# Shaping a minibinder for a bacterial MIP18 family-like protein

The starting design is a helical minibinder of 74 residues that lays its first and third helices against a bacterial MIP18 family-like domain-containing protein, mostly over strands and loops.

Target sequence: MIQKNQIIEAIKQVYDPEIPVDIYELGLIYEINILPLNNIEVLMTLTSPNCPAADTIPIQIEERIRAIEGVNDVMIHLTFEPPYTTDRMSEAAKLELGFA

Starting design: NQGRPLSPRERASAARDYAIFLRRFRAAVPRRLRGEVDAFRRFILDRIARPDATLRELRRRFRRFQARLEERMR

Backbone model:
């Protein structure tokens, strides 16, 4: 049985190329849903709409989630509504980046 | 926000993403259900092509389709 924590751990292996913090700690993940038939749905954003990594980060997340045993497939939805803000960063990420 | 119309670039991206997913999904379901996947593919790609397409609607229809298929796979 697939658990949300397995998906979160896979996402934590992906980093923003400009910010040395994984994309989960950055708060880029809006939703993680385990769907019928072991399909995974992720709603996410990027730090800006013009991020040069806009194609690569979602592909990296997709690949890592698909590698989880029991996962059939994954769909990543990239959105910029609501807009990203640094308030979404974890406290650990804020500390590491000097915001807290 | 998810209720706003998708931009043309967003609609093209969604069309690609759903088409790729549904091709793989079709291969993973029993043969007796593949016609339903084909019908949903035609439906969702047609909806994505419309200028009033929204992420909220596409996700709602996708979830309902998956739940419906799960019931039929028993």
């Amino acid at each position: 049985m697939i658990q949300k924590n397995q998906i979160i751990e896979a996402i934590k292996q992906v980093y923003d190329p400009e910010i040395p913090v994984d994309i989960y700690e950055l708060g880029l993940i809006y939703e993680i849903n385990i769907l019928p038939l072991n399909n995974i749905e992720v709603l996410m954003t990027l730090t800006s709409p013009n991020c040069p990594a806009a194609d690569t980060i979602p592909i990296q997340i997709e690949e890592r989630i698909r590698a989880i045993e029991g996962v059939n497939d994954v769909m990543i939805h990239l959105t910029f509504e609501p807009p990203y803000t640094t308030d979404r960063m974890s406290e650990a990420a804020k500390l590491e980046l000097g915001f807290a | 926000n998810q209720g706003r119309p998708l931009s043309p670039r967003e609609r093209a991206s969604a069309a690609r993403d759903y088409a790729i997913f549904l091709r793989r999904f079709r291969a993973a379901v029993p043969r007796r259900l593949r016609g339903e996947v084909d019908a949903f593919r035609r439906f969702i790609l047609d909806r994505i092509a419309r200028p009033d397409a929204t992420l909220r609607e596409l996700r709602r229809r996708f979830r309902r389709f998956q739940a419906r298929l799960e019931e039929r796979m028993r």

On helix 1, the binder's Tyr18, Phe21 and Phe25 rest on a target surface that includes Leu37, Met75 and His77, while its Arg24 pairs with the target's Glu62 and Asp73. On helix 3, the binder's Arg59 and Arg63 meet the target's Glu31 and Glu41, and its Phe62, Gln66, Glu70 and Met73 follow the target's stretch from Leu35 to Leu37.

All structures and binding outcomes here are computed predictions, not measurements. Each variant makes one replacement in the parent sequence, meaning the best design so far, and is compared with it.

1. Q: Is R24D bad news for binding? A: Yes, it is predicted to be bad news. The binder's Arg24 forms salt bridges with the target's Glu62 and Asp73, although it also lies near the target's positive Arg66. Aspartate is shorter and negative, so it probably turns attraction to those acids into repulsion. The variant has no reliable bound model in which to check this.

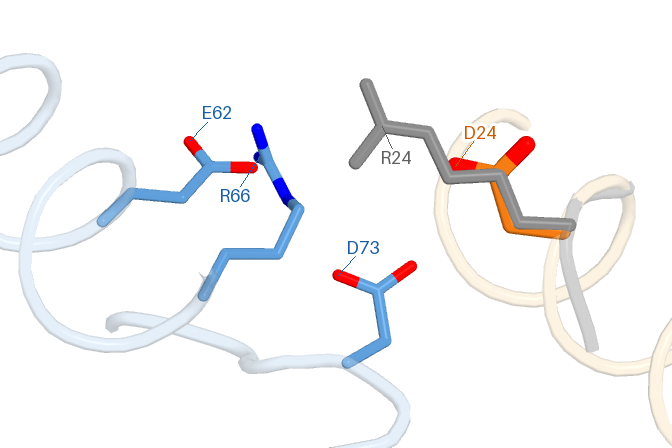
R24D laid onto the parent's pose, with the old side chain in gray, the new one in orange, and target residues Glu62, Arg66 and Asp73 in blue. In every panel, a dashed line is a polar contact in that particular model; a bond that most other predictions lack is treated as absent in the text.

2. Q: Does F62L favour or disfavour binding to the target? A: It is predicted to disfavour binding. The ring of the binder's Phe62 sits against the target's Leu35 and Met75. Leucine is also hydrophobic, but it is smaller and lacks a flat face, so it may fill that space poorly. Where the altered binder would sit is uncertain.

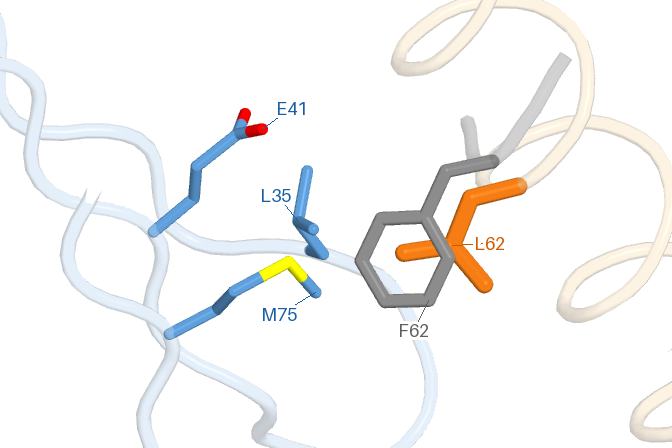
F62L beside target residues Leu35, Glu41 and Met75.

3. Q: Is binding diminished in the R59V variant? A: Yes, predicted binding is diminished. The binder's Arg59 pairs with the target's Glu31 and Glu41 and leans on its His77. Valine is short, uncharged and less suited to a helix. No trustworthy pose emerges, but the loss of charge pairing is a likely cause.

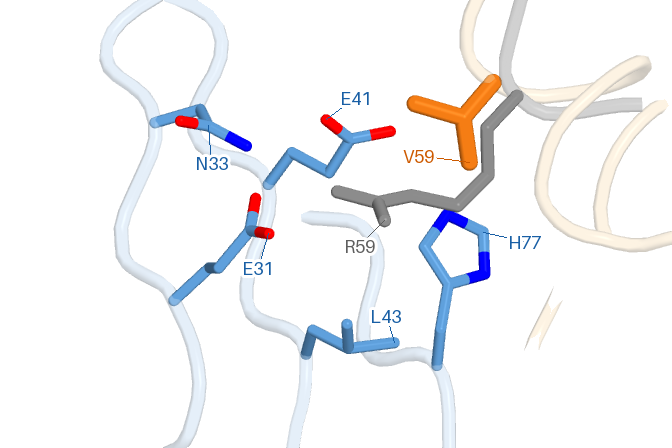
R59V with target residues Glu31, Glu41 and His77.

4. Q: Does R24Q spell bad news for the binder? A: Yes, binding is expected to weaken. Glutamine can make hydrogen bonds, but it cannot reproduce arginine's salt bridges to the target's Glu62 and Asp73. Its own contacts are unsettled, though the result suggests that polarity alone is not enough at this spot on helix 1.

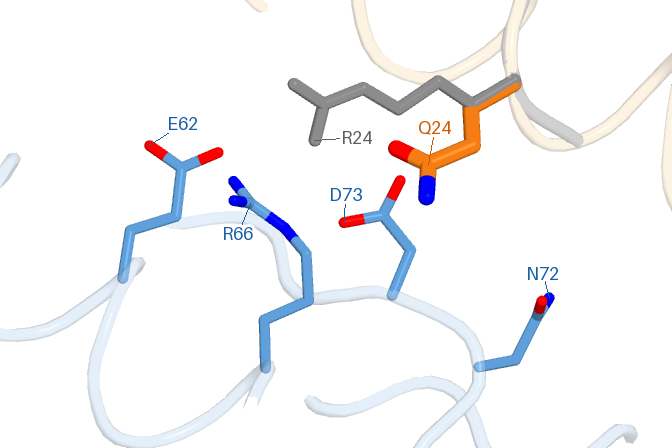
R24Q overlaid on the parent's pose, near target residues Glu62, Arg66 and Asp73.

5. Q: Is binding favoured or disfavoured by R63S? A: It is disfavoured in the prediction. The binder's Arg63, one helical turn from its Arg59, shares the target's Glu31 and Glu41 as partners and also touches the target's Leu35. Serine presumably offers neither the charge nor the reach, and the variant cannot be placed with confidence.

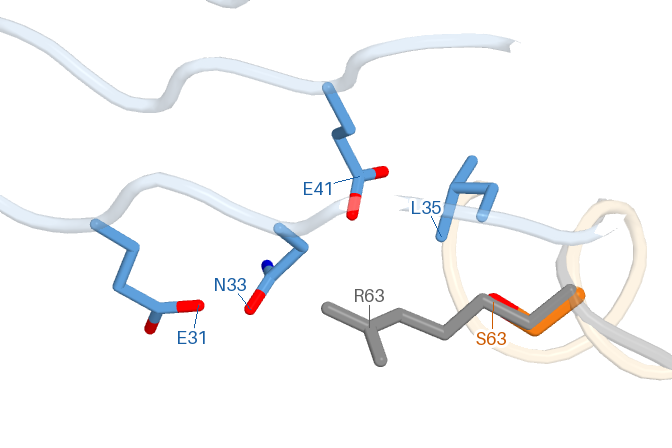
R63S overlaid on the parent's pose, with target residues Glu31, Leu35 and Glu41.

6. Q: Does the R63L variant show diminished binding? A: Yes, computed binding is diminished. Leucine could in principle keep arginine's contact with the target's Leu35, but it cannot pair with the target's Glu31 or Glu41. The bound arrangement is uncertain. Taken with the serine result, this points to charge as an important part of what binder position 63 supplies.

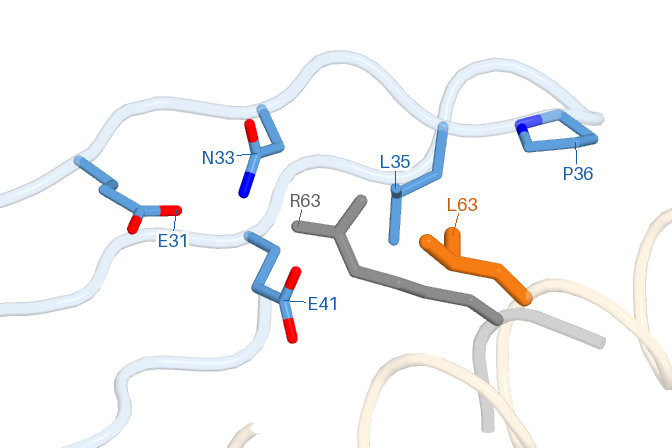
R63L among target residues Glu31, Leu35, Pro36 and Glu41.

7. Q: Would E70W be bad news for binding? A: Yes, the prediction is worse. The binder's Glu70, late in helix 3, rests against the target's Pro36. Aromatic rings often stack well on proline, but tryptophan may be too bulky beside this loop. Without a dependable pose, that remains a guess.

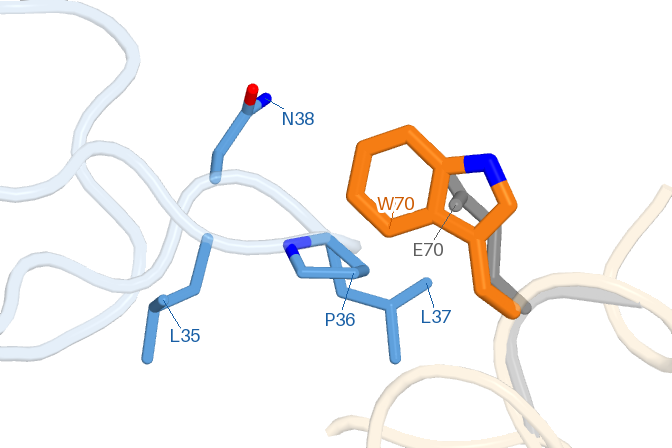
E70W overlaid on the parent's pose, beside target residues Leu35, Pro36 and Leu37.

8. Q: Does R59S work for or against binding? A: It is predicted to work against it. Serine is small and polar, with no charge to offer the target's Glu31 and Glu41 and little surface for its His77. The new contacts cannot be read reliably, but serine and valine plausibly fall short for the same reason: neither is long and positive.

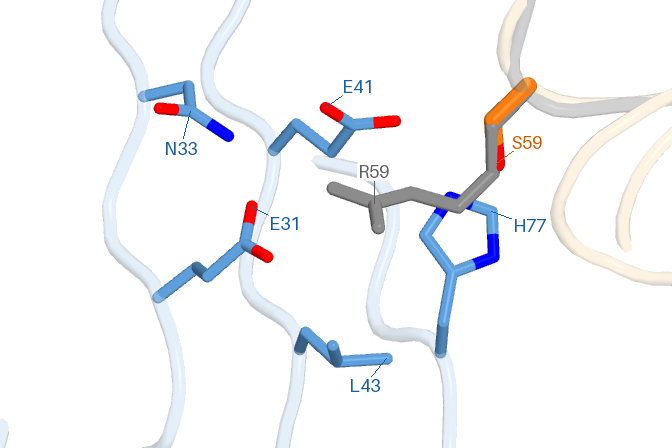
R59S overlaid on the parent's pose, with target residues Glu31, Glu41 and His77.

9. Q: Is binding diminished in the A28K variant? A: No, predicted binding is greatly enhanced. The binder's Ala28, on helix 1, only grazes the target's Asn72. Lysine reaches far enough to hydrogen bond with that residue's side chain and backbone, and forms a salt bridge with the target's Asp73. Elsewhere, the binder's Glu70 gains a hydrogen bond to the backbone of the target's Leu37. The improvement probably comes from engaging a polar loop that alanine leaves almost unused. A28K joins the parent sequence.

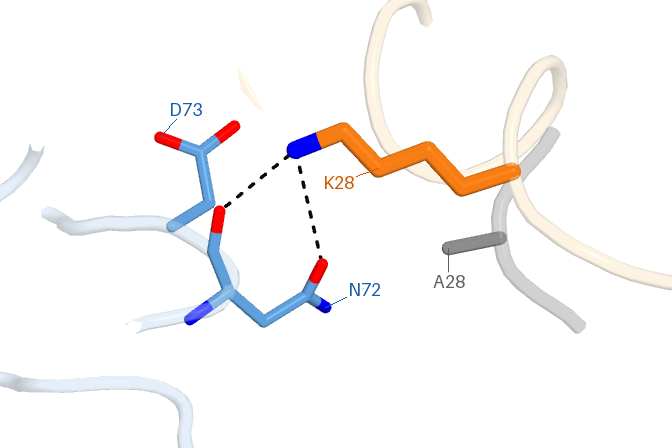
A28K next to target residues Asn72 and Asp73.

10. Q: Is R59H bad news for this new parent sequence? A: Yes, predicted binding is far worse. Histidine is shorter than arginine and mostly uncharged at neutral pH, so it is unlikely to sustain the salt bridges to the target's Glu31 and Glu41. As with valine and serine here, no convincing bound pose is found.

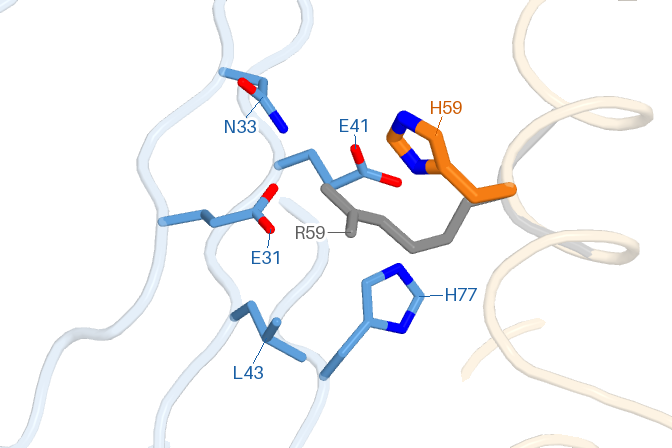
R59H overlaid on the parent's pose, near target residues Glu31, Glu41 and His77.

11. Q: Does F62Y favour or disfavour binding? A: It disfavours modelled binding. Tyrosine keeps phenylalanine's packing against the target's Leu35 and Met75, but other contacts go. The binder's Gln2 and Glu70 lose their hydrogen bonds to the target's Glu31 and Leu37 backbone, respectively, and its Arg59 no longer packs against the target's Glu41. Making room for the added hydroxyl may shift the binder.

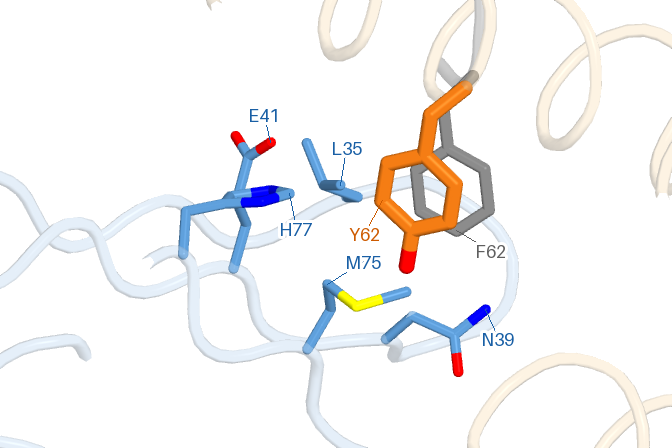
F62Y with target residues Leu35, Glu41 and Met75.

12. Q: Is binding reduced in the R24Y variant? A: Yes, it is predicted to fall sharply. Tyrosine puts a rigid, neutral ring where a flexible, positive side chain meets the target's Glu62 and Asp73. The pose becomes uncertain, and the missing salt bridges are again a reasonable explanation.

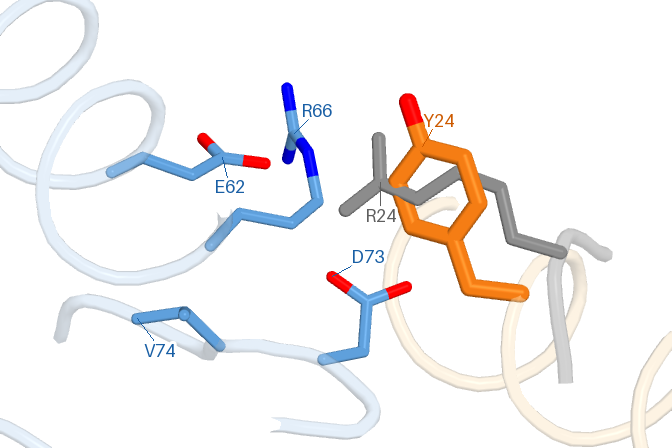
R24Y overlaid on the parent's pose, beside target residues Glu62, Arg66 and Asp73.

13. Q: And is R24K bad news for binding? A: Yes, the predicted loss is large. Lysine keeps the positive charge, yet it too leaves the binder without a reliable placement. Arginine reaches further, and its broad guanidinium group donates hydrogen bonds in several directions. That geometry may be what lets it engage the target's Glu62 and Asp73 together, which would fit every replacement tried here.

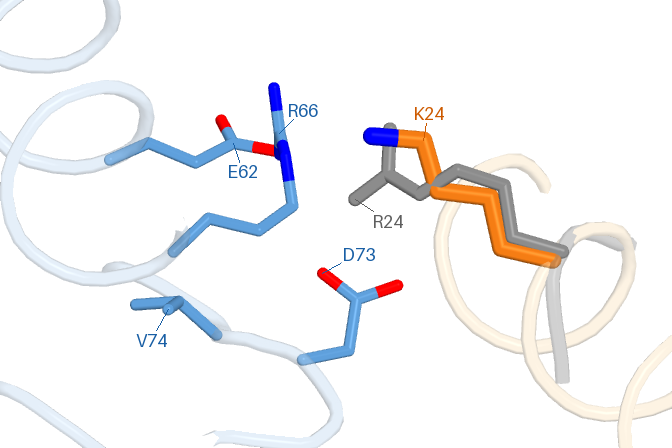
R24K overlaid on the parent's pose, with target residues Glu62, Arg66 and Asp73.

14. Q: With A28K in place, does F62L favour or disfavour binding? A: It strongly disfavours predicted binding. Once again, removing the ring that covers the target's Leu35 and Met75 leaves the pose in doubt. The added lysine on helix 1 apparently cannot make up for poorer packing on helix 3.

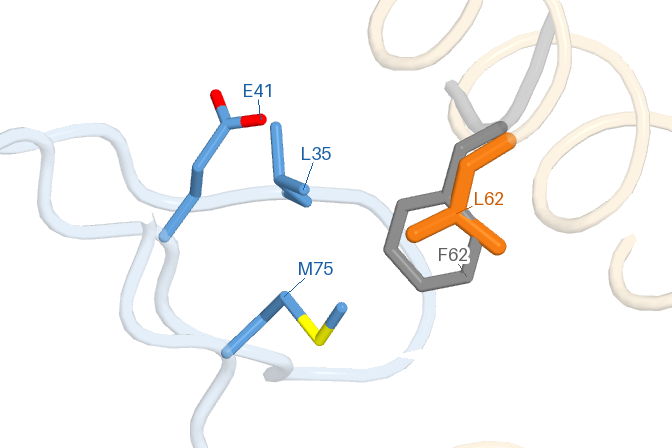
F62L shown with target residues Leu35, Glu41 and Met75.

15. Q: Is binding diminished in the Y18H variant? A: No, it is predicted to be enhanced. The binder's Tyr18 touches the target's Met75 and His77, whereas histidine keeps only the Met75 contact. The gains lie earlier in helix 1: the binder's Arg9 forms a salt bridge with the target's Asp55 and rests on its Phe80, and the binder's Glu10 hydrogen bonds to the target's Thr79. The smaller ring may let that end of the helix settle closer. This seems to outweigh losing the packing of binder Arg59 on target Glu41 and the bond from binder Glu70 to the target's Leu37 backbone. Y18H is carried forward alongside A28K.

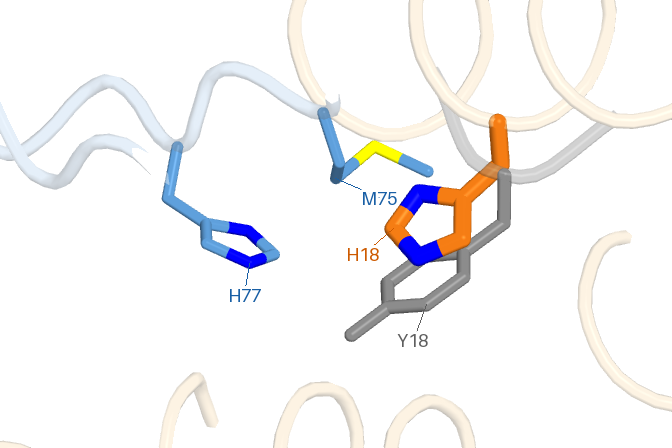
Y18H beside target residues Met75 and His77.

16. Q: Does Q66L mean bad news for binding? A: No, it is very good news, with a large predicted gain. In the parent sequence, the binder's Gln66 touches the target's Pro36 and hydrogen bonds to its Asn39. Leucine gives up that bond and nestles against the target's Leu35, Pro36 and Asn39, while the binder's Glu70 regains its bond to the target's Leu37 backbone. A helix-friendly hydrophobic side chain probably suits this largely nonpolar patch better. Q66L enters the parent sequence.

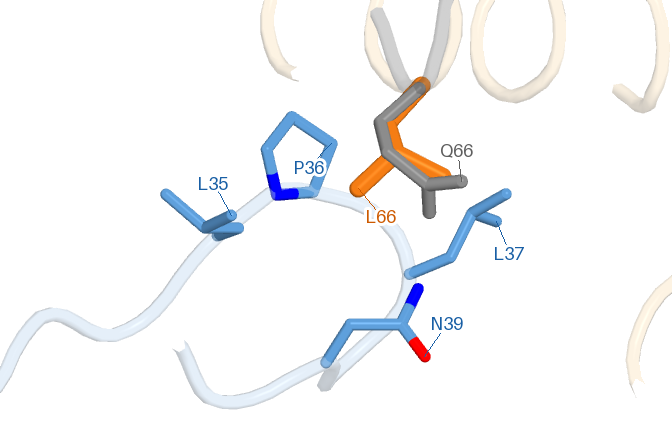
Q66L with target residues Leu35, Pro36, Leu37 and Asn39.

17. Q: Is binding favoured or disfavoured by H18V? A: It is heavily disfavoured in the prediction. Valine still touches the target's Met75, and the binder's Arg59 recovers its packing against the target's Glu41. However, the binder's Arg4 and Glu10 lose their hydrogen bonds to the target's Thr79, and its Arg9 loses the salt bridge to the target's Asp55. Smaller is therefore not simply better: histidine's shape or polarity may help position the binder's N-terminal end in a way that branched valine does not.

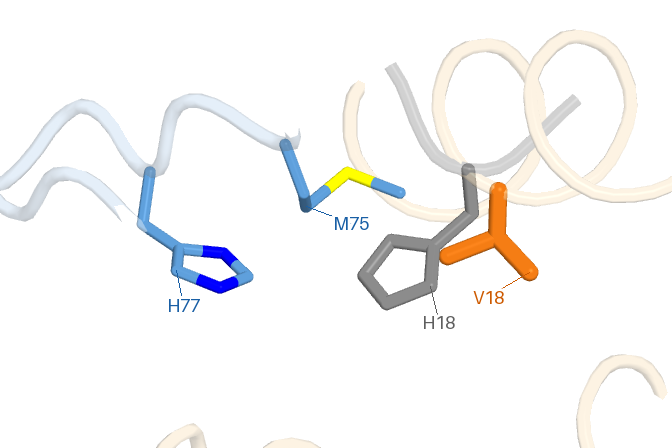
H18V next to target residues Met75 and His77.

18. Q: Is binding diminished in the L69I variant? A: No, predicted binding is about the same. The binder's Leu69, on helix 3, only brushes the target's Leu37, and isoleucine makes fuller contact with it. That added packing brings no clear benefit, so the parent sequence keeps leucine.

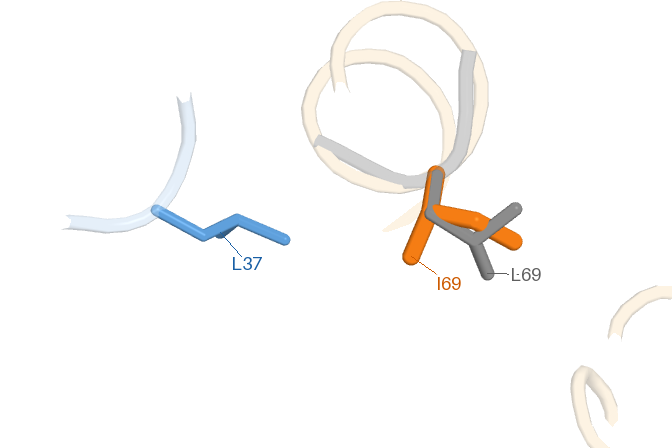
L69I beside target residue Leu37.

The best design overall is Y18H/A28K/Q66L. It is predicted to bind far better than the starting design, and its interface is modelled with confidence.

Final design: NQGRPLSPRERASAARDHAIFLRRFRAKVPRRLRGEVDAFRRFILDRIARPDATLRELRRRFRRFLARLEERMR

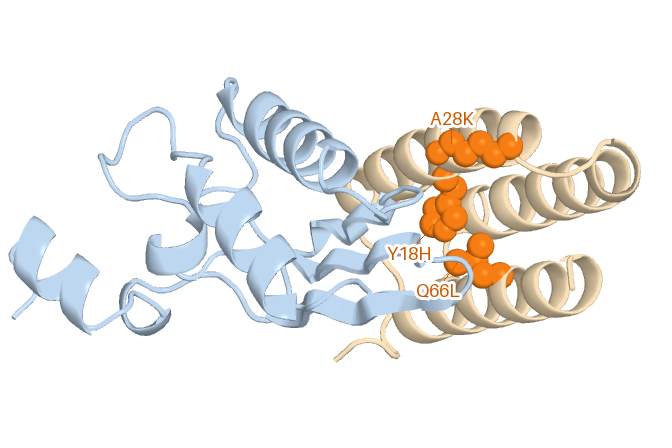
The whole final complex, with the target in pale blue, the binder in pale orange and the Y18H/A28K/Q66L side chains as orange spheres.

What does this target want from a binder? The predictions favour long, positive side chains facing its acidic patches. The binder's Arg24 spans the target's Glu62 and Asp73, and its Lys28 reaches the target's Asn72 and Asp73. On helix 3 of the final design, Arg59 pairs with the target's Glu31 and Glu41, and the binder's Arg63 shares the latter.

Between those patches, the predictions favour well-fitted hydrophobic packing: phenylalanine at binder position 62 over the target's Leu35 and Met75, and leucine at binder position 66 against the target's Leu35 and Pro36. Histidine is the best of the residues tried at binder position 18, apparently through its effect on contacts nearer the N-terminus. The binder's Phe21, Phe25, Leu55 and Met73 also line the interface, though no variant tests them.

The predictions argue against replacing the binder's arginines at 24, 59 and 63, even with lysine in the case of 24. They also disfavour leucine or tyrosine at binder position 62, valine at 18 and tryptophan at 70. On this surface, a side chain seems to need suitable reach and shape as well as suitable charge or hydrophobicity.